The target is a muconolactone isomerase domain-containing protein from Candidatus Methanomassiliicoccus intestinalis, possibly one domain of a longer chain.

Target sequence: MKFLALMKINNDGIGNNDEENRKILTEKIIPGLKILESWEADGKLEGGLFHGQRSAVLIVEAESLDELDGMMETLHLNGAFDADIIELQPISDALAKDEEVLKTLDSSDA

The binder is a nanobody, a single antibody domain that reaches its target mainly through three loops, CDR1 to CDR3. Both chains are numbered sequentially from their first residue, not by an antibody scheme.

Starting binder sequence: EVQLVESGGGVVQPGGSLRLSCVASRIDVRLKDIAWYRQTPGNQRDWLATIVRADITMYADSVKGRFTVSRDNAKNTVYLQMNSLRPEDTALYYCRDIFKSYWGQGTLVTVSS

The two are predicted to dock like this:
């Protein structure tokens, strides 16, 4: 299965002062980025972070939802980020489905 | 077929400590990303902690500061050290390779006076 993970910083990922920001960086952001770097090098995911903002787009190939959940839990950018997870289908499957829909519509015009 | 076997559960009083073991057979635990979970009856498994290759560790907020995950390469084992245990920590505990879809039998931890 292939998934899109869109990650965007939320209010809990933004500190109110330098001390809070340092803590967020050291406990969440930098360890999370090191994990992403390791998984990218191992071919577990692709993607990147946006320039100029705390957002990321990841494409993850996972055999199961348990695997995907384990990766997202481990990243645990700890309520610092909101993540939208969207399952992707192959383009060929989408094409085949719409070709069948077209056949159905053409038949009903008779 | 690869197995990870949980052990070290038992009965402990509140405020006590317990160390769980996750013993690997047929694989090198140094090369795996291992997570700990727990489950109470009628609920989904809750993620607790992960140790990633290069010994990077991450914790759920509910256990941070009380639980520590570590790796002993000589024994091919991952540990979960649980300190300051509370009755709410009573559960069946599991370890898992996060890139595999199988679960062991778990090890039971009961925290009661």
């Amino acid at each position: 299965m292939k998934f899109l993970a869109l990650m965007k910083i939320n209010n809990d990922g933004i500190g109110n002062n330098d001390e809070e920001n340092r803590k967020i960086l050291t406990e969440k952001i930098i360890p999370g980025l090191k994990i992403l770097e390791s998984w990218e090098a191992d071919g577990k995911l692709e993607g990147g972070l946006f320039h100029g903002q705390r957002s990321a787009v990841l494409i993850v190939e996972a055999e199961s939802l348990d695997e995907l959940d384990g990766m997202m839990e481990t990243l645990h950018l700890n309520g610092a980020f909101d993540a939208d997870i969207i399952e992707l289908q192959p383009i060929s499957d989408a094409l085949a489905k719409d070709e069948e829909v077209l056949k159905t519509l053409d038949s009903s015009d008779a | 077929e690869v197995q990870l076997v949980e052990s070290g559960g038992g009965v402990v009083q509140p405020g006590g400590s317990l160390r769980l073991s996750c013993v690997a057979s047929r694989i090198d635990v140094r090369l795996k990303d291992i997570a700990w979970y727990r489950q109470t009856p009628g609920n989904q498994r809750d993620w607790l902690a992960t140790i990633v290759r290069a010994d990077i560790t991450m914790y759920a907020d509910s256990v941070k500061g009380r639980f520590t995950v570590s790796r002993d390469n000589a024994k091919n084992t991952v540990y979960l050290q649980m300190n300051s245990l509370r009755p709410e920590d009573t559960a069946l505990y599991y370890c898992r390779d996060i890139f595999k879809s199988y679960w062991g039998q778990g090890t039971l931890v009961t925290v009661s006076s």

The site is mostly helical. It offers greasy or aromatic side chains (target P31, I35, W39, M71), acidic ones (target D42, D66, E67, E73), and loop residues K44, S64 and H76 at its edges. In the starting pose, CDR2 lay along target I35 and its neighbors, while CDR3 reached W39, D66 and M71. All of this is computed: the structures are models, and every verdict on binding comes from a predicted score for the interface, not from an experiment.

Each design below was compared with the baseline, meaning the best design up to that point.

## Design 1: L31D

The mutation L31D replaced a greasy CDR1 residue with an acidic one. Binder L31 had no steady contact with the target. The design outperformed the baseline in silico, so L31D was carried forward. D31 made no steady contact either, so the contacts do not explain the gain.

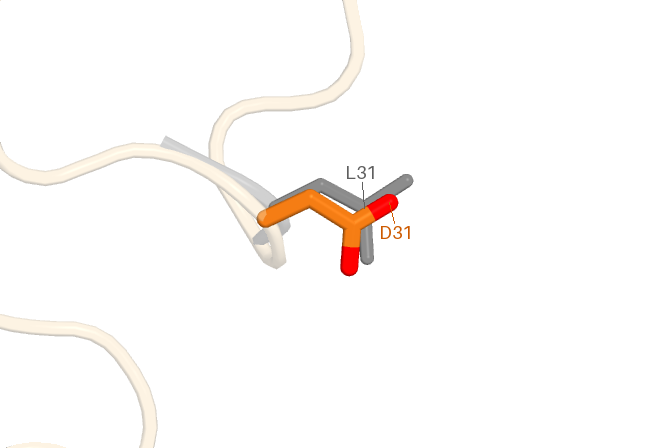
Close-up of L31D, with the old side chain in gray and the new one in orange; no target residue (blue) is close enough to be drawn. These views use one predicted model apiece and draw its polar contacts as dashes; the discussion ignores those that don't recur across predictions.

## Design 2: M58R

Binder M58, in CDR2, rested against target I35, T74 and H76. M58R put a long, positively charged side chain there. The mutation was predicted to be severely damaging, and the baseline stood. The model gave no reliable placement from which to read new contacts. One likely reason is that a full charge is costly to bury beside greasy I35.

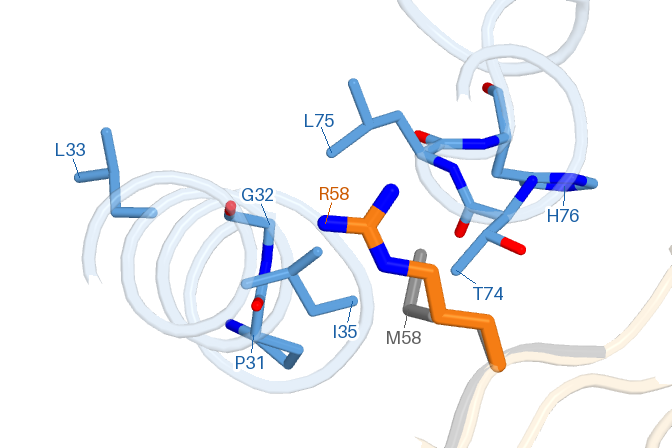
Close-up of M58R, laid onto the earlier design's pose, with target residues including I35, T74 and H76.

## Design 3: R53F

Binder R53, in CDR2, formed a salt bridge with target D42. R53F exchanged the positive charge for an aromatic ring. Predicted binding was greatly reduced, and the mutation was dropped. No trustworthy pose emerged, but phenylalanine has no charge with which to answer D42, which probably contributed.

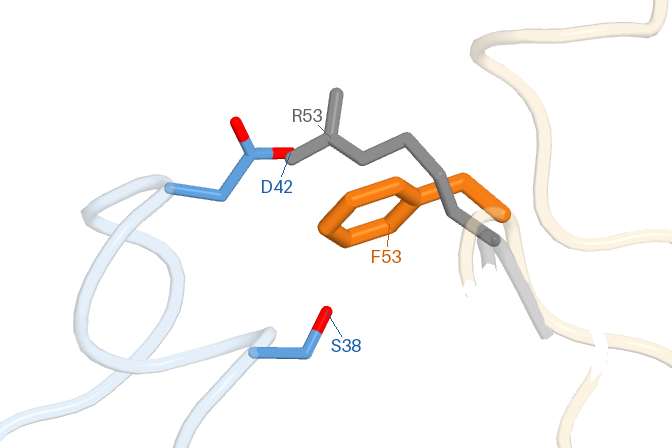
Close-up of R53F, with target residues S38 and D42.

## Design 4: I56K/S101G

Two mutations were made together. Binder I56, in CDR2, sat against target P31, K34 and I35, and I56K made it positively charged. Binder S101, in CDR3, hydrogen-bonded to target S64, and S101G removed its side chain. The pair fell far below the baseline in silico and was not kept. With no dependable pose, the blame cannot be divided. Lysine near target K34 would invite charge repulsion, and glycine has no side chain to bond with S64; either could have hurt.

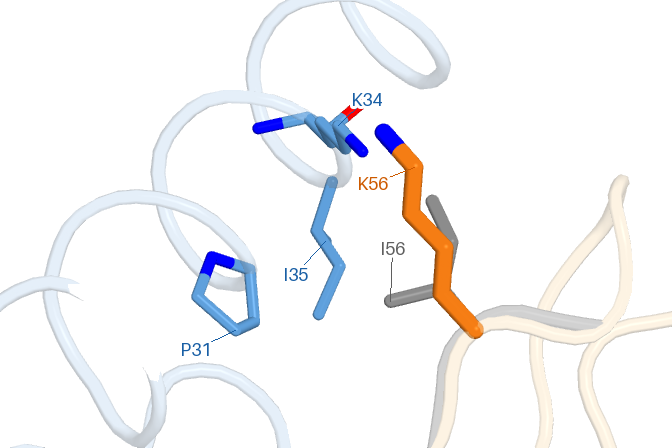
Close-up of I56K, laid onto the earlier design's pose, with target residues P31, K34 and I35.

## Design 5: D33F

Binder D33, in CDR1, hydrogen-bonded to target W39. D33F replaced this small acid with a large aromatic side chain. The change was computed to be strongly unfavorable, leaving the baseline as it was. The new interface could not be placed with confidence. Phenylalanine's side chain cannot hydrogen-bond, so losing the link to W39 is a plausible cause.

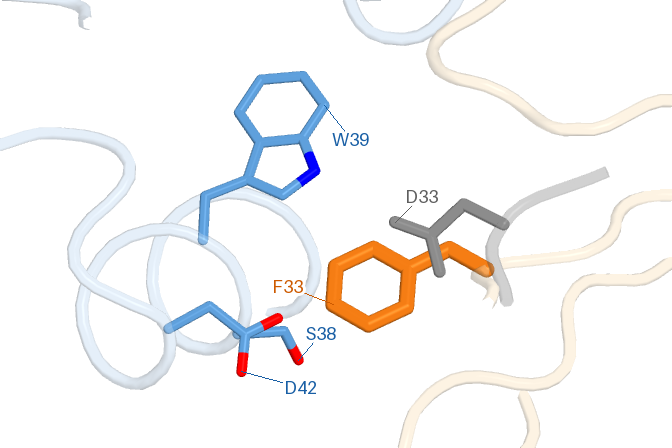
Close-up of D33F, with target residues S38, W39 and D42.

## Design 6: R53K/M58Q

This design returned to two CDR2 positions. R53K swapped one positive residue for another where R53 bridged to target D42. M58Q put a polar, uncharged side chain where M58 lay against target I35, T74 and H76. Predicted binding was improved, and both mutations joined the baseline. K53 kept the salt bridge. Q58 still touched I35 and T74, and its side chain gained a hydrogen bond to the backbone of target L75. Elsewhere, binder I98 lost its contact with W39. The new hydrogen bond may account for the gain, but the two mutations were not tested apart.

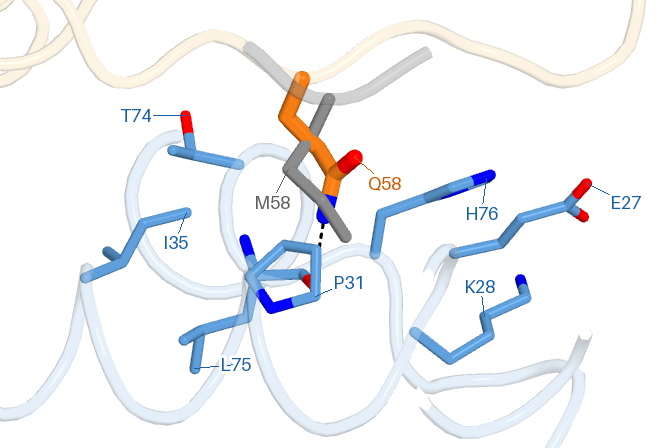
Close-up of M58Q, with target residues including I35, T74, L75 and H76.

## Design 7: I98T

Binder I98, in CDR3, now lay against target G70 and M71. I98T made the side chain smaller and more polar. The design underperformed the baseline in silico, and I98 was retained. T98 touched the same two residues, so the contact list alone does not show the difference. Threonine probably offers less greasy surface to M71.

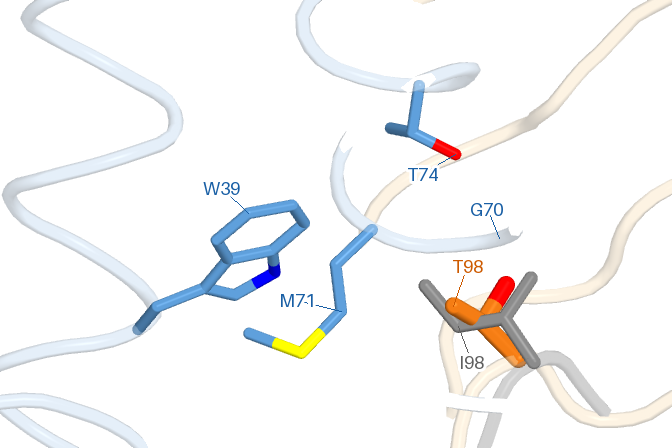
Close-up of I98T, with target residues W39, G70, M71 and T74.

## Design 8: D33M/Y59T

D33M placed a flexible, greasy side chain where binder D33 hydrogen-bonded to target W39. Y59T altered a CDR2 residue whose backbone hydrogen-bonded to target H76. Together they were predicted to be highly damaging, and neither was adopted. The pose was too uncertain to interpret. Methionine cannot replace the aspartate's hydrogen bond, though Y59T may also have contributed.

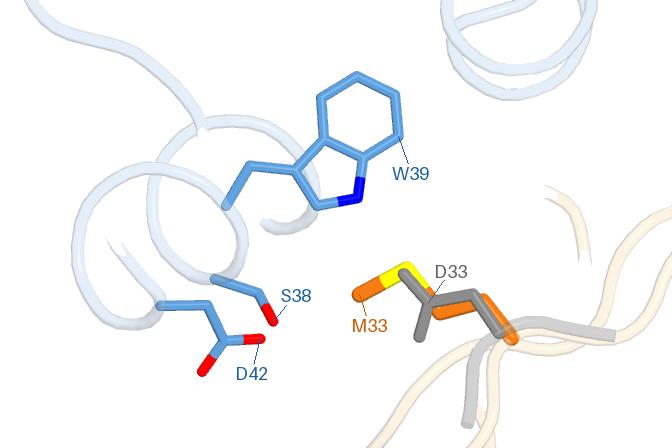
Close-up of D33M, with target residues S38, W39 and D42.

## Design 9: F99Y

Binder F99, in CDR3, nestled among target W39, K44, E67 and M71. F99Y kept the aromatic ring but added a hydroxyl group. Despite that small difference, predicted binding dropped sharply, and F99 stayed. Y99 hydrogen-bonded to W39 and still touched K44 and M71, but contact with E67 was gone, as was the S101 hydrogen bond to S64. The added polar group probably disturbed a fit that suited a plain ring.

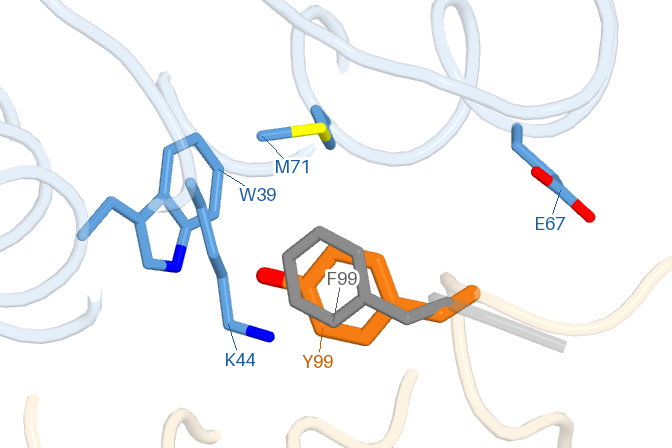
Close-up of F99Y, with target residues W39, K44, E67 and M71.

## Design 10: A54I

Binder A54, in CDR2, had no steady contact with the target. A54I gave it a larger, greasy side chain. The mutation was predicted to be advantageous and entered the baseline. I54 now lay against target K34 and S38. Nearby, I56 touched P31, R96 touched D66, and W103 hydrogen-bonded to D66, while V52 lost its contact with I35. The extra bulk probably helped by covering surface that alanine was too short to reach.

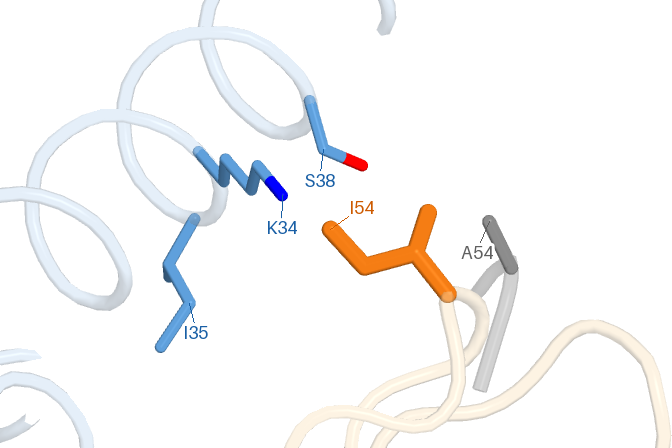
Close-up of A54I, with target residues K34, I35 and S38.

## Design 11: K53H/Q58I

K53H replaced the lysine bridging to target D42. Q58I replaced a glutamine that touched target I35, T74 and H76 and hydrogen-bonded to the backbone of L75. The pair was computed to be unfavorable, so K53 and Q58 remained. H53 hydrogen-bonded to S38 instead of bridging to D42, and I58 touched only I35. V52 regained I35, but W47, Y59 and D61 each lost a contact with H76. Losing both the salt bridge and the L75 hydrogen bond probably mattered, in unknown proportion.

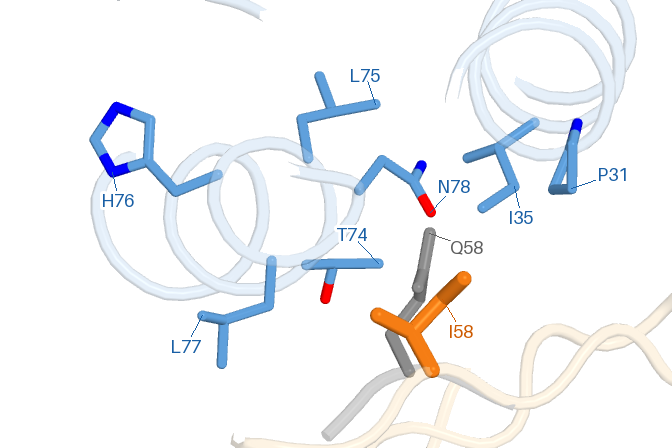
Close-up of Q58I, with target residues including I35, T74, L75 and H76.

## Design 12: F99M

Binder F99 still touched target W39, K44, E67 and M71. F99M kept a greasy side chain but lost the ring. Predicted binding was reduced, though less severely than with F99Y, and the baseline held. M99 kept W39, K44 and M71 but not E67, and R96 and W103 lost contacts with D66. A flexible chain is probably a poorer match than a flat ring here.

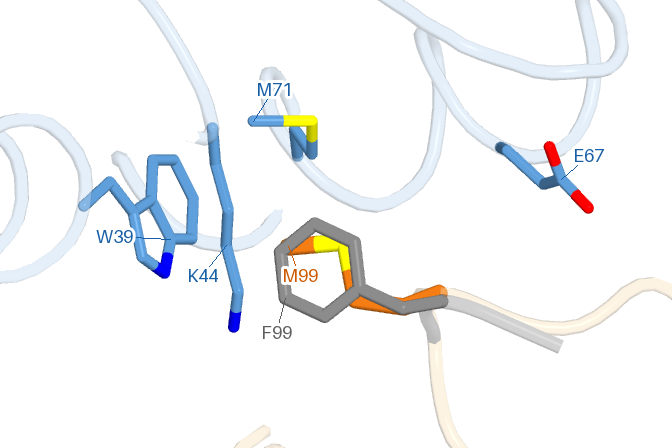
Close-up of F99M, with target residues W39, K44, E67 and M71.

## Design 13: D33G

D33G removed the side chain that hydrogen-bonded to target W39. In silico, the design underperformed by a wide margin and was set aside. No contacts could be read with confidence. Glycine adds no bulk, so crowding is an unlikely culprit; the missing hydrogen bond is a simpler explanation.

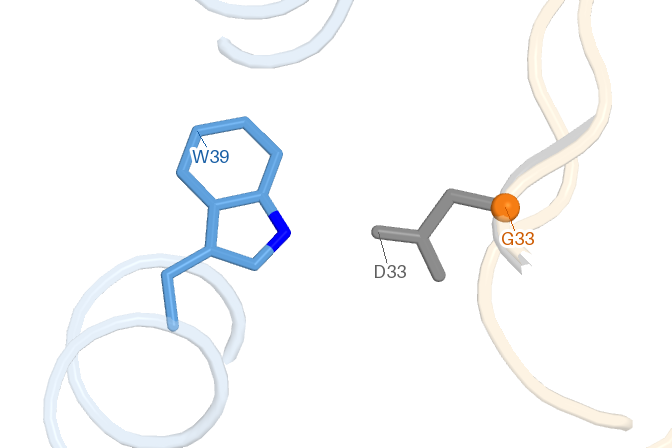
Close-up of D33G, laid onto the earlier design's pose, with target residue W39.

## Design 14: F99L

F99L put a smaller, non-aromatic side chain where F99 met target W39, K44, E67 and M71. This was predicted to be very damaging, and F99 was kept. L99 reached only K44 and M71, while Q58 lost its bond to the L75 backbone and D61 its bond to H76. Leucine is probably too small, and lacks the ring, to fill the space.

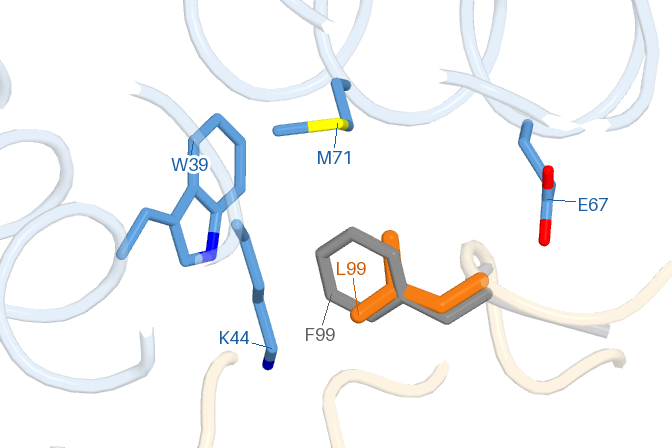
Close-up of F99L, with target residues W39, K44, E67 and M71.

## Design 15: D33I

D33I set a branched, greasy side chain where D33 hydrogen-bonded to target W39. The outcome was again a large predicted loss, and the baseline was unchanged. The pose was not reliable. Isoleucine, too, has no side-chain group able to form that hydrogen bond.

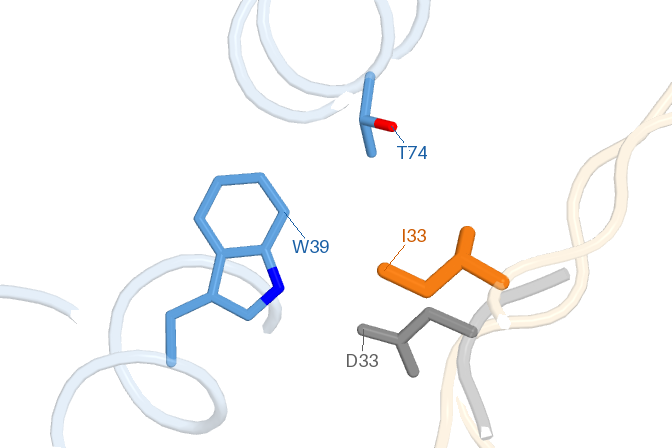
Close-up of D33I, with target residues W39 and T74.

## Design 16: T50S

Binder T50, in CDR2, both hydrogen-bonded to and lay against target T74. T50S kept the hydroxyl group but removed a methyl group. The mutation was predicted to be tolerated, with binding about the same, so the baseline kept T50. S50 preserved both interactions with T74, although D61 lost its hydrogen bond to H76. The shared hydroxyl probably explains the similar result.

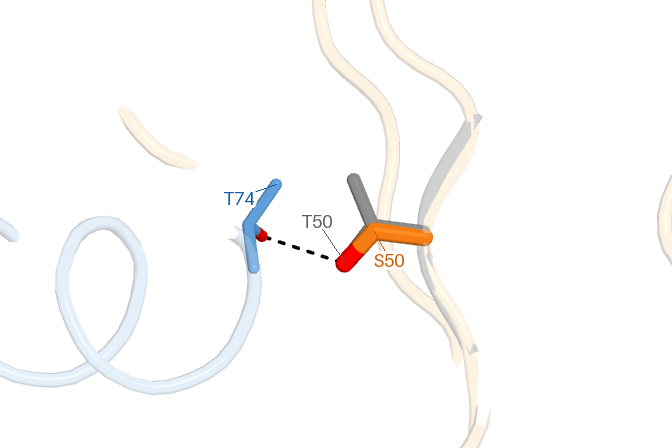
Close-up of T50S, with target residue T74.

## The best design

The overall best was the design carrying L31D, R53K, A54I and M58Q. It was predicted to bind far better than the starting binder, with moderate confidence in its modelled interface.

Final binder sequence: EVQLVESGGGVVQPGGSLRLSCVASRIDVRDKDIAWYRQTPGNQRDWLATIVKIDITQYADSVKGRFTVSRDNAKNTVYLQMNSLRPEDTALYYCRDIFKSYWGQGTLVTVSS

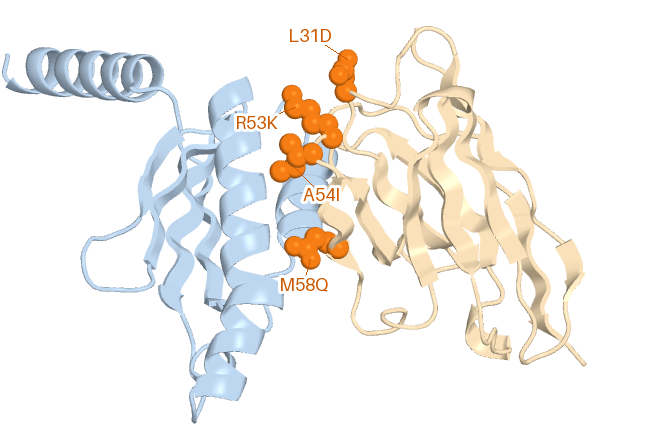
The whole final complex, with the target in pale blue, the binder in pale orange, and the side chains that differ from the start as orange spheres.

## What this target wants from a binder

The predictions favor an acidic residue at binder 33, hydrogen-bonded to target W39: phenylalanine, glycine and isoleucine each failed badly there, as did methionine alongside Y59T. They also favor phenylalanine at 99, among W39, K44, E67 and M71. Tyrosine, methionine and leucine all lost ground, so neither a ring nor greasiness alone was enough.

At 53, a positive charge suits target D42. Arginine and lysine both made the salt bridge, whereas phenylalanine did poorly, as did histidine in a paired design. At 58, glutamine appears to suit the mixed surface of I35, T74 and the L75 backbone, though it was tested only with R53K; arginine is best avoided.

A greasy side chain is favored at 54, against K34 and S38, and at 98, against G70 and M71. Isoleucine at 56 also looks sensible beside P31 and I35, but lysine was tried there only with S101G. A small hydroxyl residue serves at 50, facing T74. Aspartate at 31 helped for reasons the contacts do not reveal.